Side-chain chemistry of a minibinder against general stress protein 26

How can a helical binder cover a surface that mixes greasy, polar and charged groups? This site on general stress protein 26 of Bacillus subtilis has strands where aliphatic and aromatic side chains lie beside serine and histidine, along with loops and helices that carry both kinds of charge. A binder has to shield the nonpolar parts from water without leaving buried polar groups short of partners.

The target sequence is: MNQQDIKQKVLDVLDHHKVGSLATVQKGKPHSRYMTFFHDGLTIYTPTSKETHKAEEIENNPNVHILLGYDCEGFGDAYVEVAGKAKINNSAELKDKIWSSKLERWFDGKDDPNLVILEIEPEDIRLMNAGEKTPVSLEL

The starting 90-residue minibinder is: GLSEEQKREMIEMTRIFMGILGIMVDAYEKYGAEPPEKFTEEHVDYFYNELYRRSGIEFDKDLVRDVLKKMDEADREDMFFAMEEFRAFQ

Folding the sequences together gives this model.
């Protein structure tokens, strides 16, 4: 697989799988939770509440790991691992872009003051279970 | 940053975490089995064995236990939402 093929497969996984895990680090230990992810190109976004500990964890250690598409099958579908850095991005443009009615469970519209968007800038993206040459890294 | 060992543990933890979600979704869809209110040592054994059976990968059982303990500490509504959405995008 060449890099263009790897990138397309990574984007396909990001397009087809929205729920994954976000791992953060606090006091040298990983903490994982299920999150809903969105993307624009290879930049990944996830909405969260500002009242959670995630924003504080990110401010203390911005390193994160994301797993998307994993179905725990030995010969299952392709999946993606992302290592990167997270930061808060609360721009109105981003909120307009990612808002959907699915978020109404936790937020009172895109202008809810508790709505915070975590933006993850990838540093390492690995494509898994997508042929004999996987795992493979996407050049960024 | 993280040490290489911390990175490996984080990766294994995330795979366990997502594998448990898939197992719970399957159980709910097939049998109507809801996640327990609290995960016990019997559940640790169950998920450890199921993760191996599905993937062929033998995960660290102590890490499976740690993941389940963290899930007990998490908001149950977040877990149910993740279960509902997991299959919507498969």
């Amino acid at each position: 697989m060449n890099q263009q093929d790897i990138k397309q497969k990574v984007l396909d996984v990001l397009d087809h799988h929205k729920v994954g895990s976000l791992a953060t680090v606090q006091k040298g230990k990983p903490h994982s939770r299920y999150m809903t992810f969105f993307h624009d190109g290879l930049t990944i976004y996830t909405p969260t509440s500002k009242e959670t500990h995630k924003a504080e964890e990110i401010e203390n250690n911005p390193n994160v790991h994301i797993l998307l598409g994993y179905d725990c099958e030995g010969f299952g579908d392709a999946y993606v691992e992302v290592a990167g850095k997270a930061k808060i991005n609360n721009s109105a443009e981003l909120k307009d872009k990612i808002w959907s009615s699915k978020l109404e469970r936790w937020f009172d519209g895109k202008d809810d003051p508790n709505l915070v968007i975590l933006e993850i800038e990838p540093e390492d993206i690995r494509l898994m279970n997508a042929g004999e040459k996987t795992p493979v890294s996407l050049e960024l | 940053g993280l040490s290489e060992e911390q990175k490996r543990e984080m990766i294994e933890m995330t795979r366990i975490f997502m594998g448990i979600l898939g197992i719970m979704v399957d159980a709910y869809e097939k049998y109507g089995a809801e996640p327990p209110e609290k995960f016990t040592e019997e559940h640790v054994d169950y998920f450890y064995n199921e993760l191996y059976r599905r993937s062929g990968i033998e995960f660290d059982k102590d890490l499976v236990r740690d993941v389940l303990k963290k899930m007990d500490e998490a908001d149950r509504e977040d877990m149910f939402f993740a279960m509902e959405e997991f299959r919507a995008f498969q």

All structures and binding effects described here are predicted by computation, and none is measured in a laboratory. Each candidate is made from the current lead, the best binder so far, and compared with it.

Q: I11, in binder helix 1, rests against the target's H65. What does I11E do?

A: Predicted binding stays about the same, and the starting design remains the current lead. The glutamate cannot be placed reliably, so contacts do not explain why the change is tolerated.

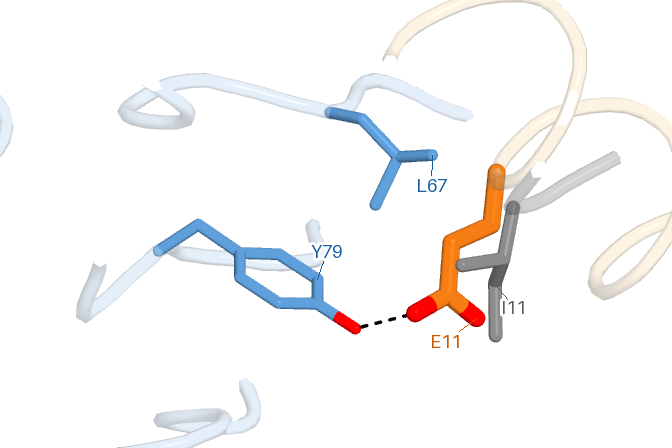
I11E near target L67 and Y79, with the old binder laid onto the new pose, the old side chain gray, the new one orange and target residues blue. The close-ups each come from a single predicted structure, whose polar contacts are dashed; a bond that most other predictions lack is treated as absent in the text.

Q: T14, also in binder helix 1, touches target strand residues H65 and L67. How does T14S fare?

A: It is predicted to improve binding greatly and becomes the current lead. The serine keeps the contact with L67 and hydrogen-bonds to target S21, while binder M10 gains target T24 and V25. Removing a methyl group may let the hydroxyl and the surrounding helix settle more favorably in this particular design.

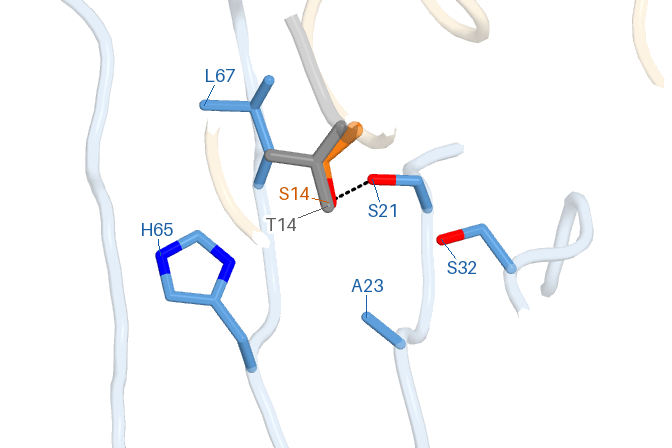
T14S among target S21, A23, S32, H65 and L67.

Q: F89, at the end of binder helix 4, lies against target H16 and K18. What follows from F89S?

A: This change is predicted to improve binding and joins T14S in the current lead. The serine touches target H17, and binder E77 gains a backbone hydrogen bond to target R105. A polar side chain plausibly suits this patch of histidine and lysine better than a greasy ring.

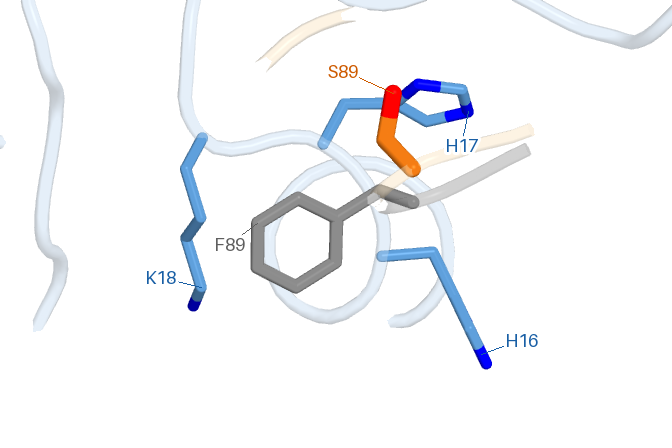
F89S beside target H16, H17 and K18.

Q: Binder S14 hydrogen-bonds to target S21 and touches target L67. What happens with S14T?

A: The reversal is predicted to impair binding, so the current lead keeps serine. Threonine meets target S21, A23 and L67 but lacks the hydrogen bond, a loss that the added packing apparently does not repay here.

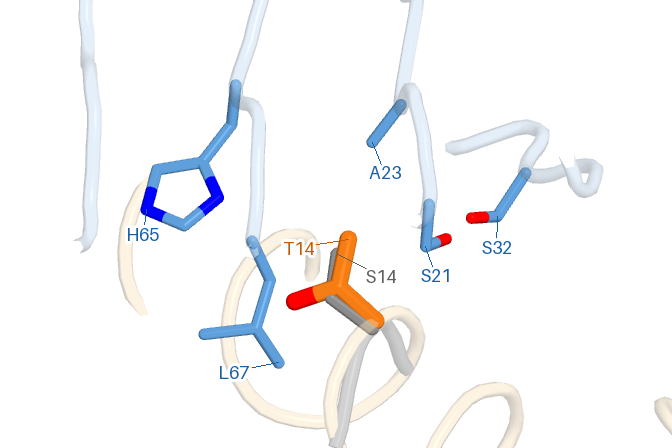
S14T with target S21, A23, S32, H65 and L67.

Q: M18, in binder helix 1, nestles among target G20, S21, Y34, L67 and Y70. What is the effect of M18Y?

A: It is predicted to impair binding severely and is set aside. No dependable placement emerges for the tyrosine. One possible reason is that a rigid ring cannot fit a space that flexible methionine threads into.

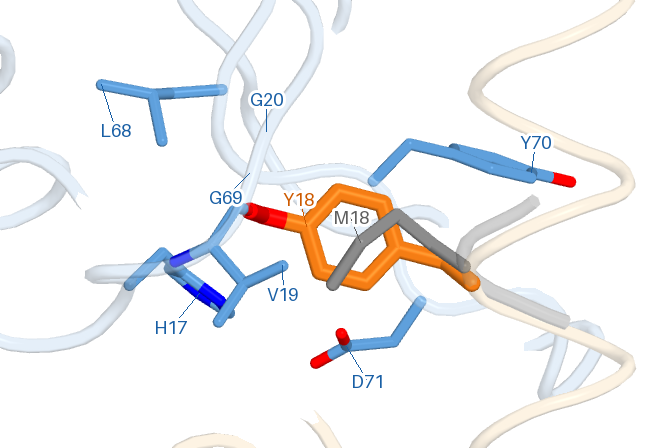
M18Y near target V19, G20, Y70 and neighboring residues, with the old binder laid onto the new pose.

Q: S55, in binder helix 2, touches C72 in a target loop. Does S55T matter?

A: Predicted binding hardly moves, and S55 stays. Threonine touches the same cysteine, suggesting that its extra methyl finds little to do. Binder R54 loses a hydrogen bond to the backbone of target D71, while binder S89 gains one to that of target H16.

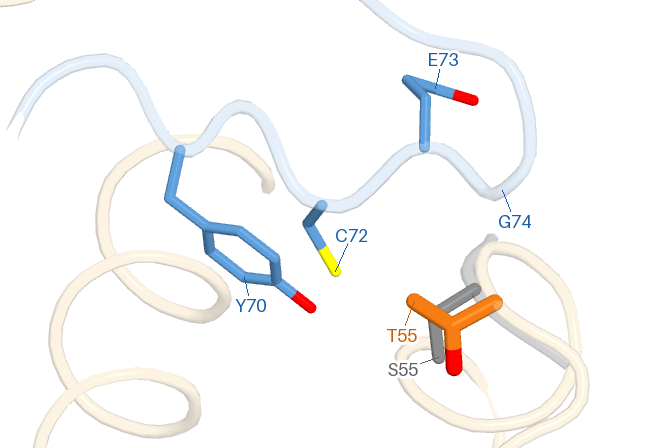
S55T beside target Y70, C72, E73 and G74.

Q: E85, in binder helix 4, contacts target V19 and forms a salt bridge with target K102. What comes of E85L?

A: The candidate is predicted to bind about as well as the current lead and is not carried forward. Leucine gives up the salt bridge but lies against both V19 and K102. Lysine has a long hydrocarbon stem, so nonpolar contact may stand in for charge pairing.

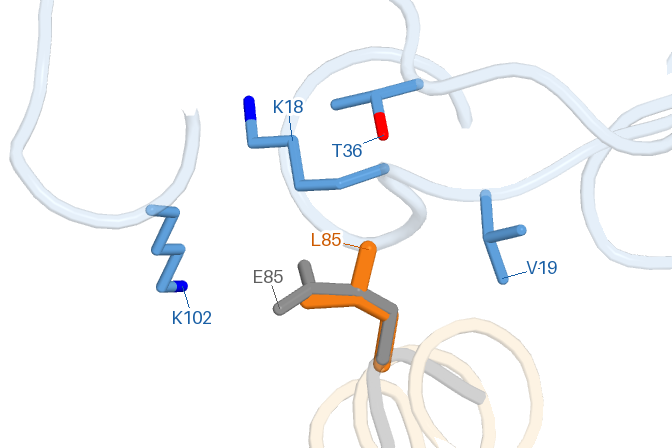
E85L with target K18, V19, T36 and K102.

Q: R15, in binder helix 1, lies across target L67 and Y70 and forms a salt bridge with target E81. D78, in binder helix 4, hydrogen-bonds to target W106. How does R15W+D78L compare?

A: Together the changes are predicted to impair binding greatly, and neither is kept. Tryptophan retains L67 and hydrogen-bonds to E81, but the salt bridge and the Y70 contact disappear. Leucine touches W106 without a hydrogen bond. Losing the charge pair is a plausible cost, although the blame cannot be divided between the changes.

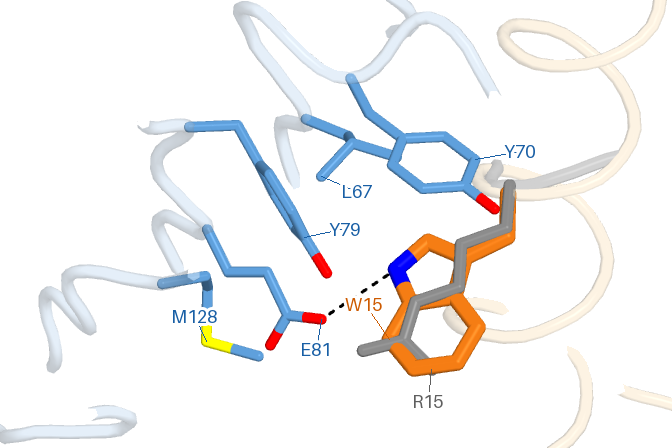
R15W among target L67, Y70, Y79, E81 and M128.

Q: Binder M18 spans target G20, S21, Y34, L67 and Y70. What does M18V do?

A: Valine is predicted to impair binding sharply, so methionine stays. The shorter side chain reaches only L67 and Y70, and binder M13 loses target H31 and S32. Taken with the tyrosine result, this suggests that the position needs both reach and flexibility.

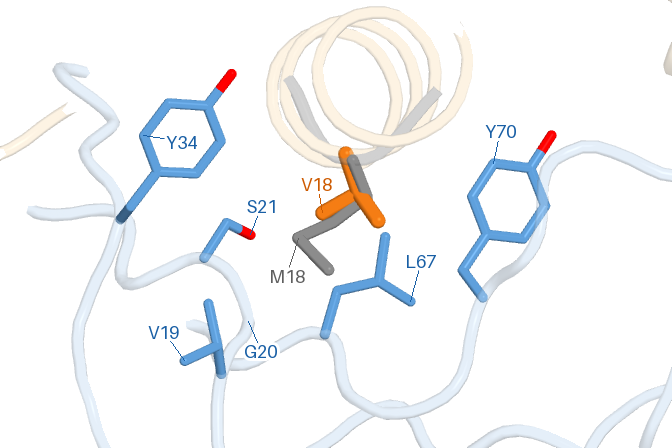
M18V among target V19, G20, S21, Y34, L67 and Y70.

Q: Binder S89 touches H17 in a target loop. What happens with S89Q?

A: Binding is predicted to be essentially unchanged, and the current lead stands. Glutamine contacts target H17 and K18 and hydrogen-bonds to the backbone of target K18 and V19. Those bonds may merely replace bonds to water, or be offset by losses elsewhere, such as binder F17's contact with target R33.

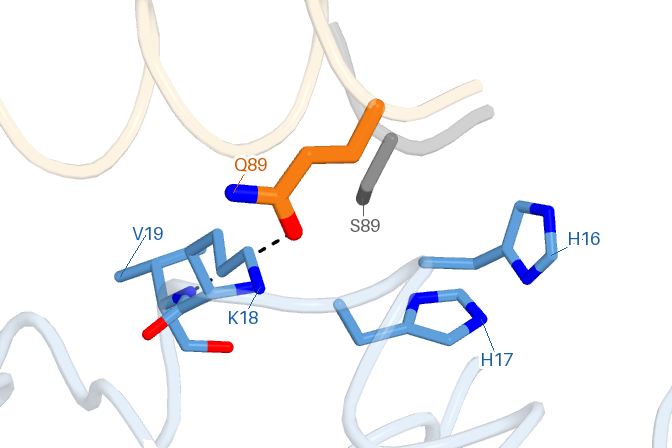
S89Q beside target H16, H17, K18 and V19.

Q: K7, in binder helix 1, has no lasting contact with the target, while binder E85 meets target V19 and K102. What is the result of K7E+E85A?

A: The pair is predicted to impair binding and is dropped. E7 forms a salt bridge with target R126 but also approaches the like charge of target D124. A85 loses K102 and only grazes V19. Alanine may be too short to compensate as leucine seems to, but either change could be responsible.

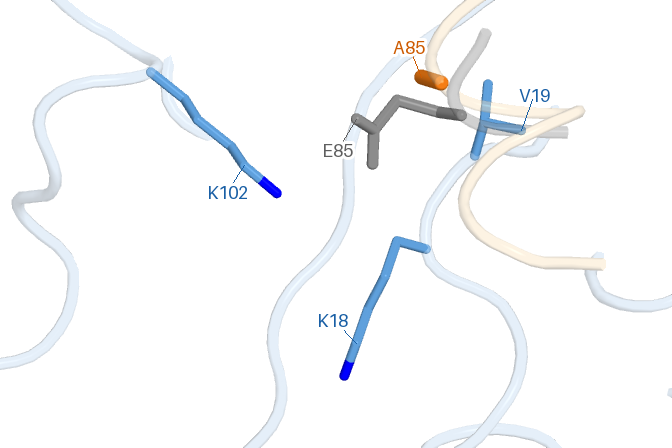
E85A with target K18, V19 and K102.

Q: Binder S14 hydrogen-bonds to target S21 and touches target L67, and K70, in binder helix 3, brushes target H31 and S32. How does S14T+K70D fare?

A: The combination is predicted to improve binding, and both changes enter the current lead. T14 fits against target S21, A23, H65 and L67, with a backbone hydrogen bond to S21. D70 has no persistent target partner. Since S14T alone fares worse in the same background, K70D appears to make the difference, by itself or in concert with threonine, though its contacts do not show how. The better residue at position 14 may depend on which allows a bond to S21 in a given design.

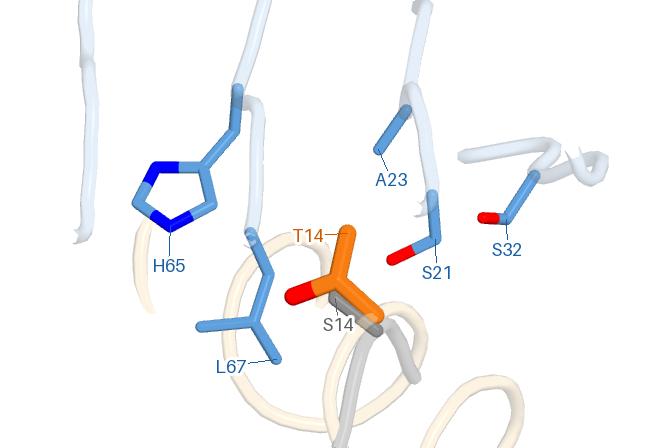
S14T, in the paired candidate, among target S21, A23, S32, H65 and L67.

Q: E9, in binder helix 1, leans on target P30. Does E9Q matter?

A: It is predicted to leave binding much as it is, so E9 remains. Glutamine leans on the same proline, which suggests that this contact depends on side-chain shape more than charge.

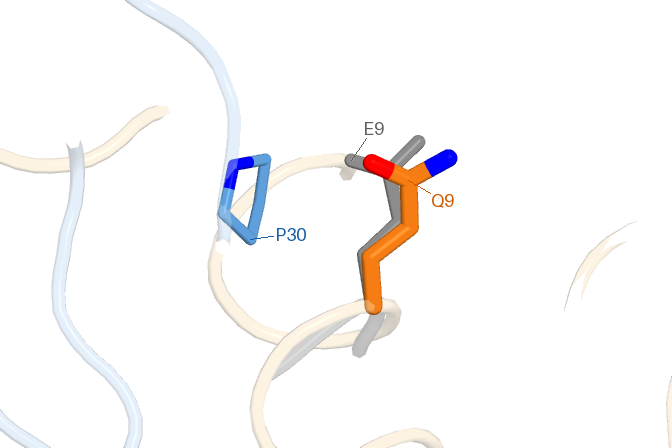
E9Q beside target P30.

Q: In the current lead, D78 of binder helix 4 holds no consistent contact with the target. What does D78E do?

A: Lengthening the acid is predicted to impair binding, and aspartate is retained. Glutamate only skims target Y34, while binder M13 loses target H31 and binder S55 loses target C72. A small shift of the whole binder is possible, but the local contacts offer no clear explanation.

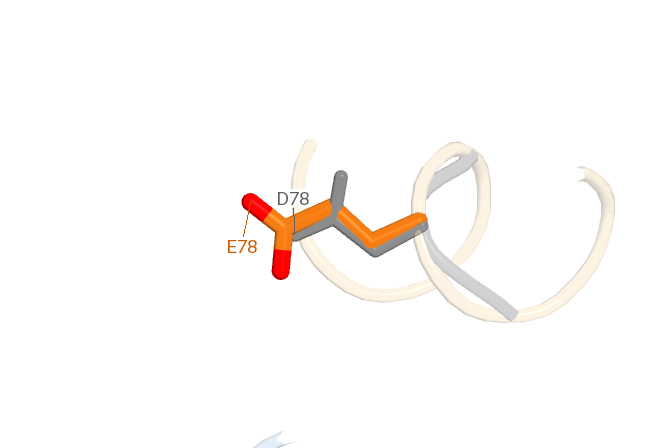
D78E, with no target residue close enough to be drawn.

Q: Binder S89 now makes only glancing contact with target H16 and H17. What follows from S89L?

A: It is predicted to impair binding, though with some doubt, and serine stays. Leucine lies against target H17 and K18. As with phenylalanine, a greasy group may cover these polar residues without replacing the hydrogen bonds that water provides.

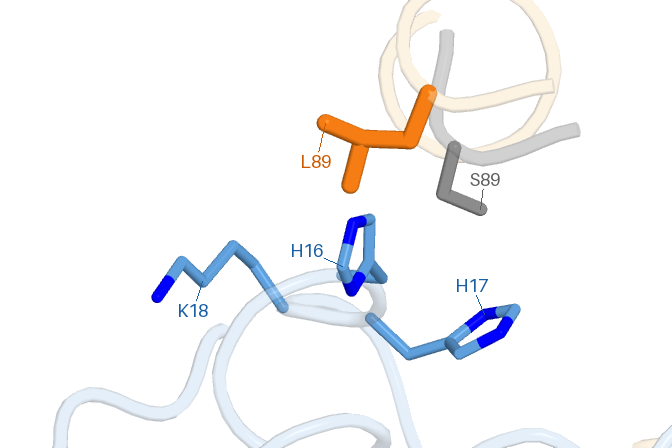
S89L beside target H16, H17 and K18.

The best design overall carries K70D+F89S, with position 14 back at its original threonine, and is predicted to bind far better than the start.

Its sequence is: GLSEEQKREMIEMTRIFMGILGIMVDAYEKYGAEPPEKFTEEHVDYFYNELYRRSGIEFDKDLVRDVLKDMDEADREDMFFAMEEFRASQ

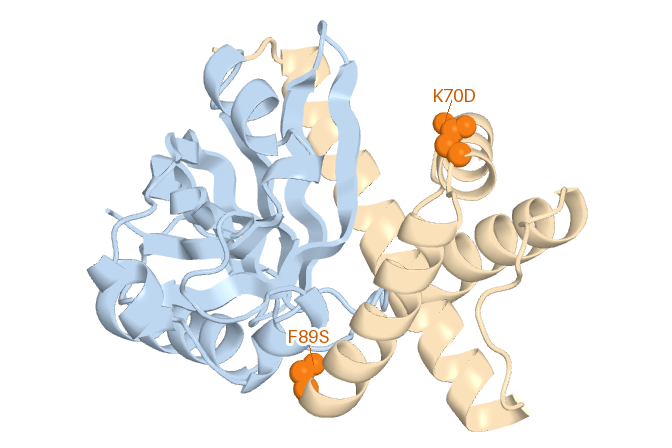
The whole final complex, with the target pale blue, the binder pale orange and the side chains that differ from the start, D70 and S89, as orange spheres.

The predictions favor a binder that lays helix 1 across the target's strands, using M10, M13, T14, R15, F17 and M18. Position 18 favors long, flexible methionine over both tyrosine and valine. Position 14 suits a small hydroxyl-bearing residue, with serine or threonine ahead when a hydrogen bond to target S21 is present. Arginine at 15 combines packing with a salt bridge to target E81 and looks worth keeping, though it is replaced only as part of a pair.

Around this core, binder R54 and S55 hold the target loop from D71 to G74, and binder F81, E84 and E85 engage the target helix bearing K102 and R105. Binder position 85 accepts glutamate or leucine, position 89 favors polar serine or glutamine, and aspartate at 70 is favored alongside T14. The changes tried at 9, 11 and 55 make little predicted difference. The predictions argue against a ring or a short branched residue at 18, greasy side chains at 89, glutamate at 78, and the combinations R15W+D78L and K7E+E85A.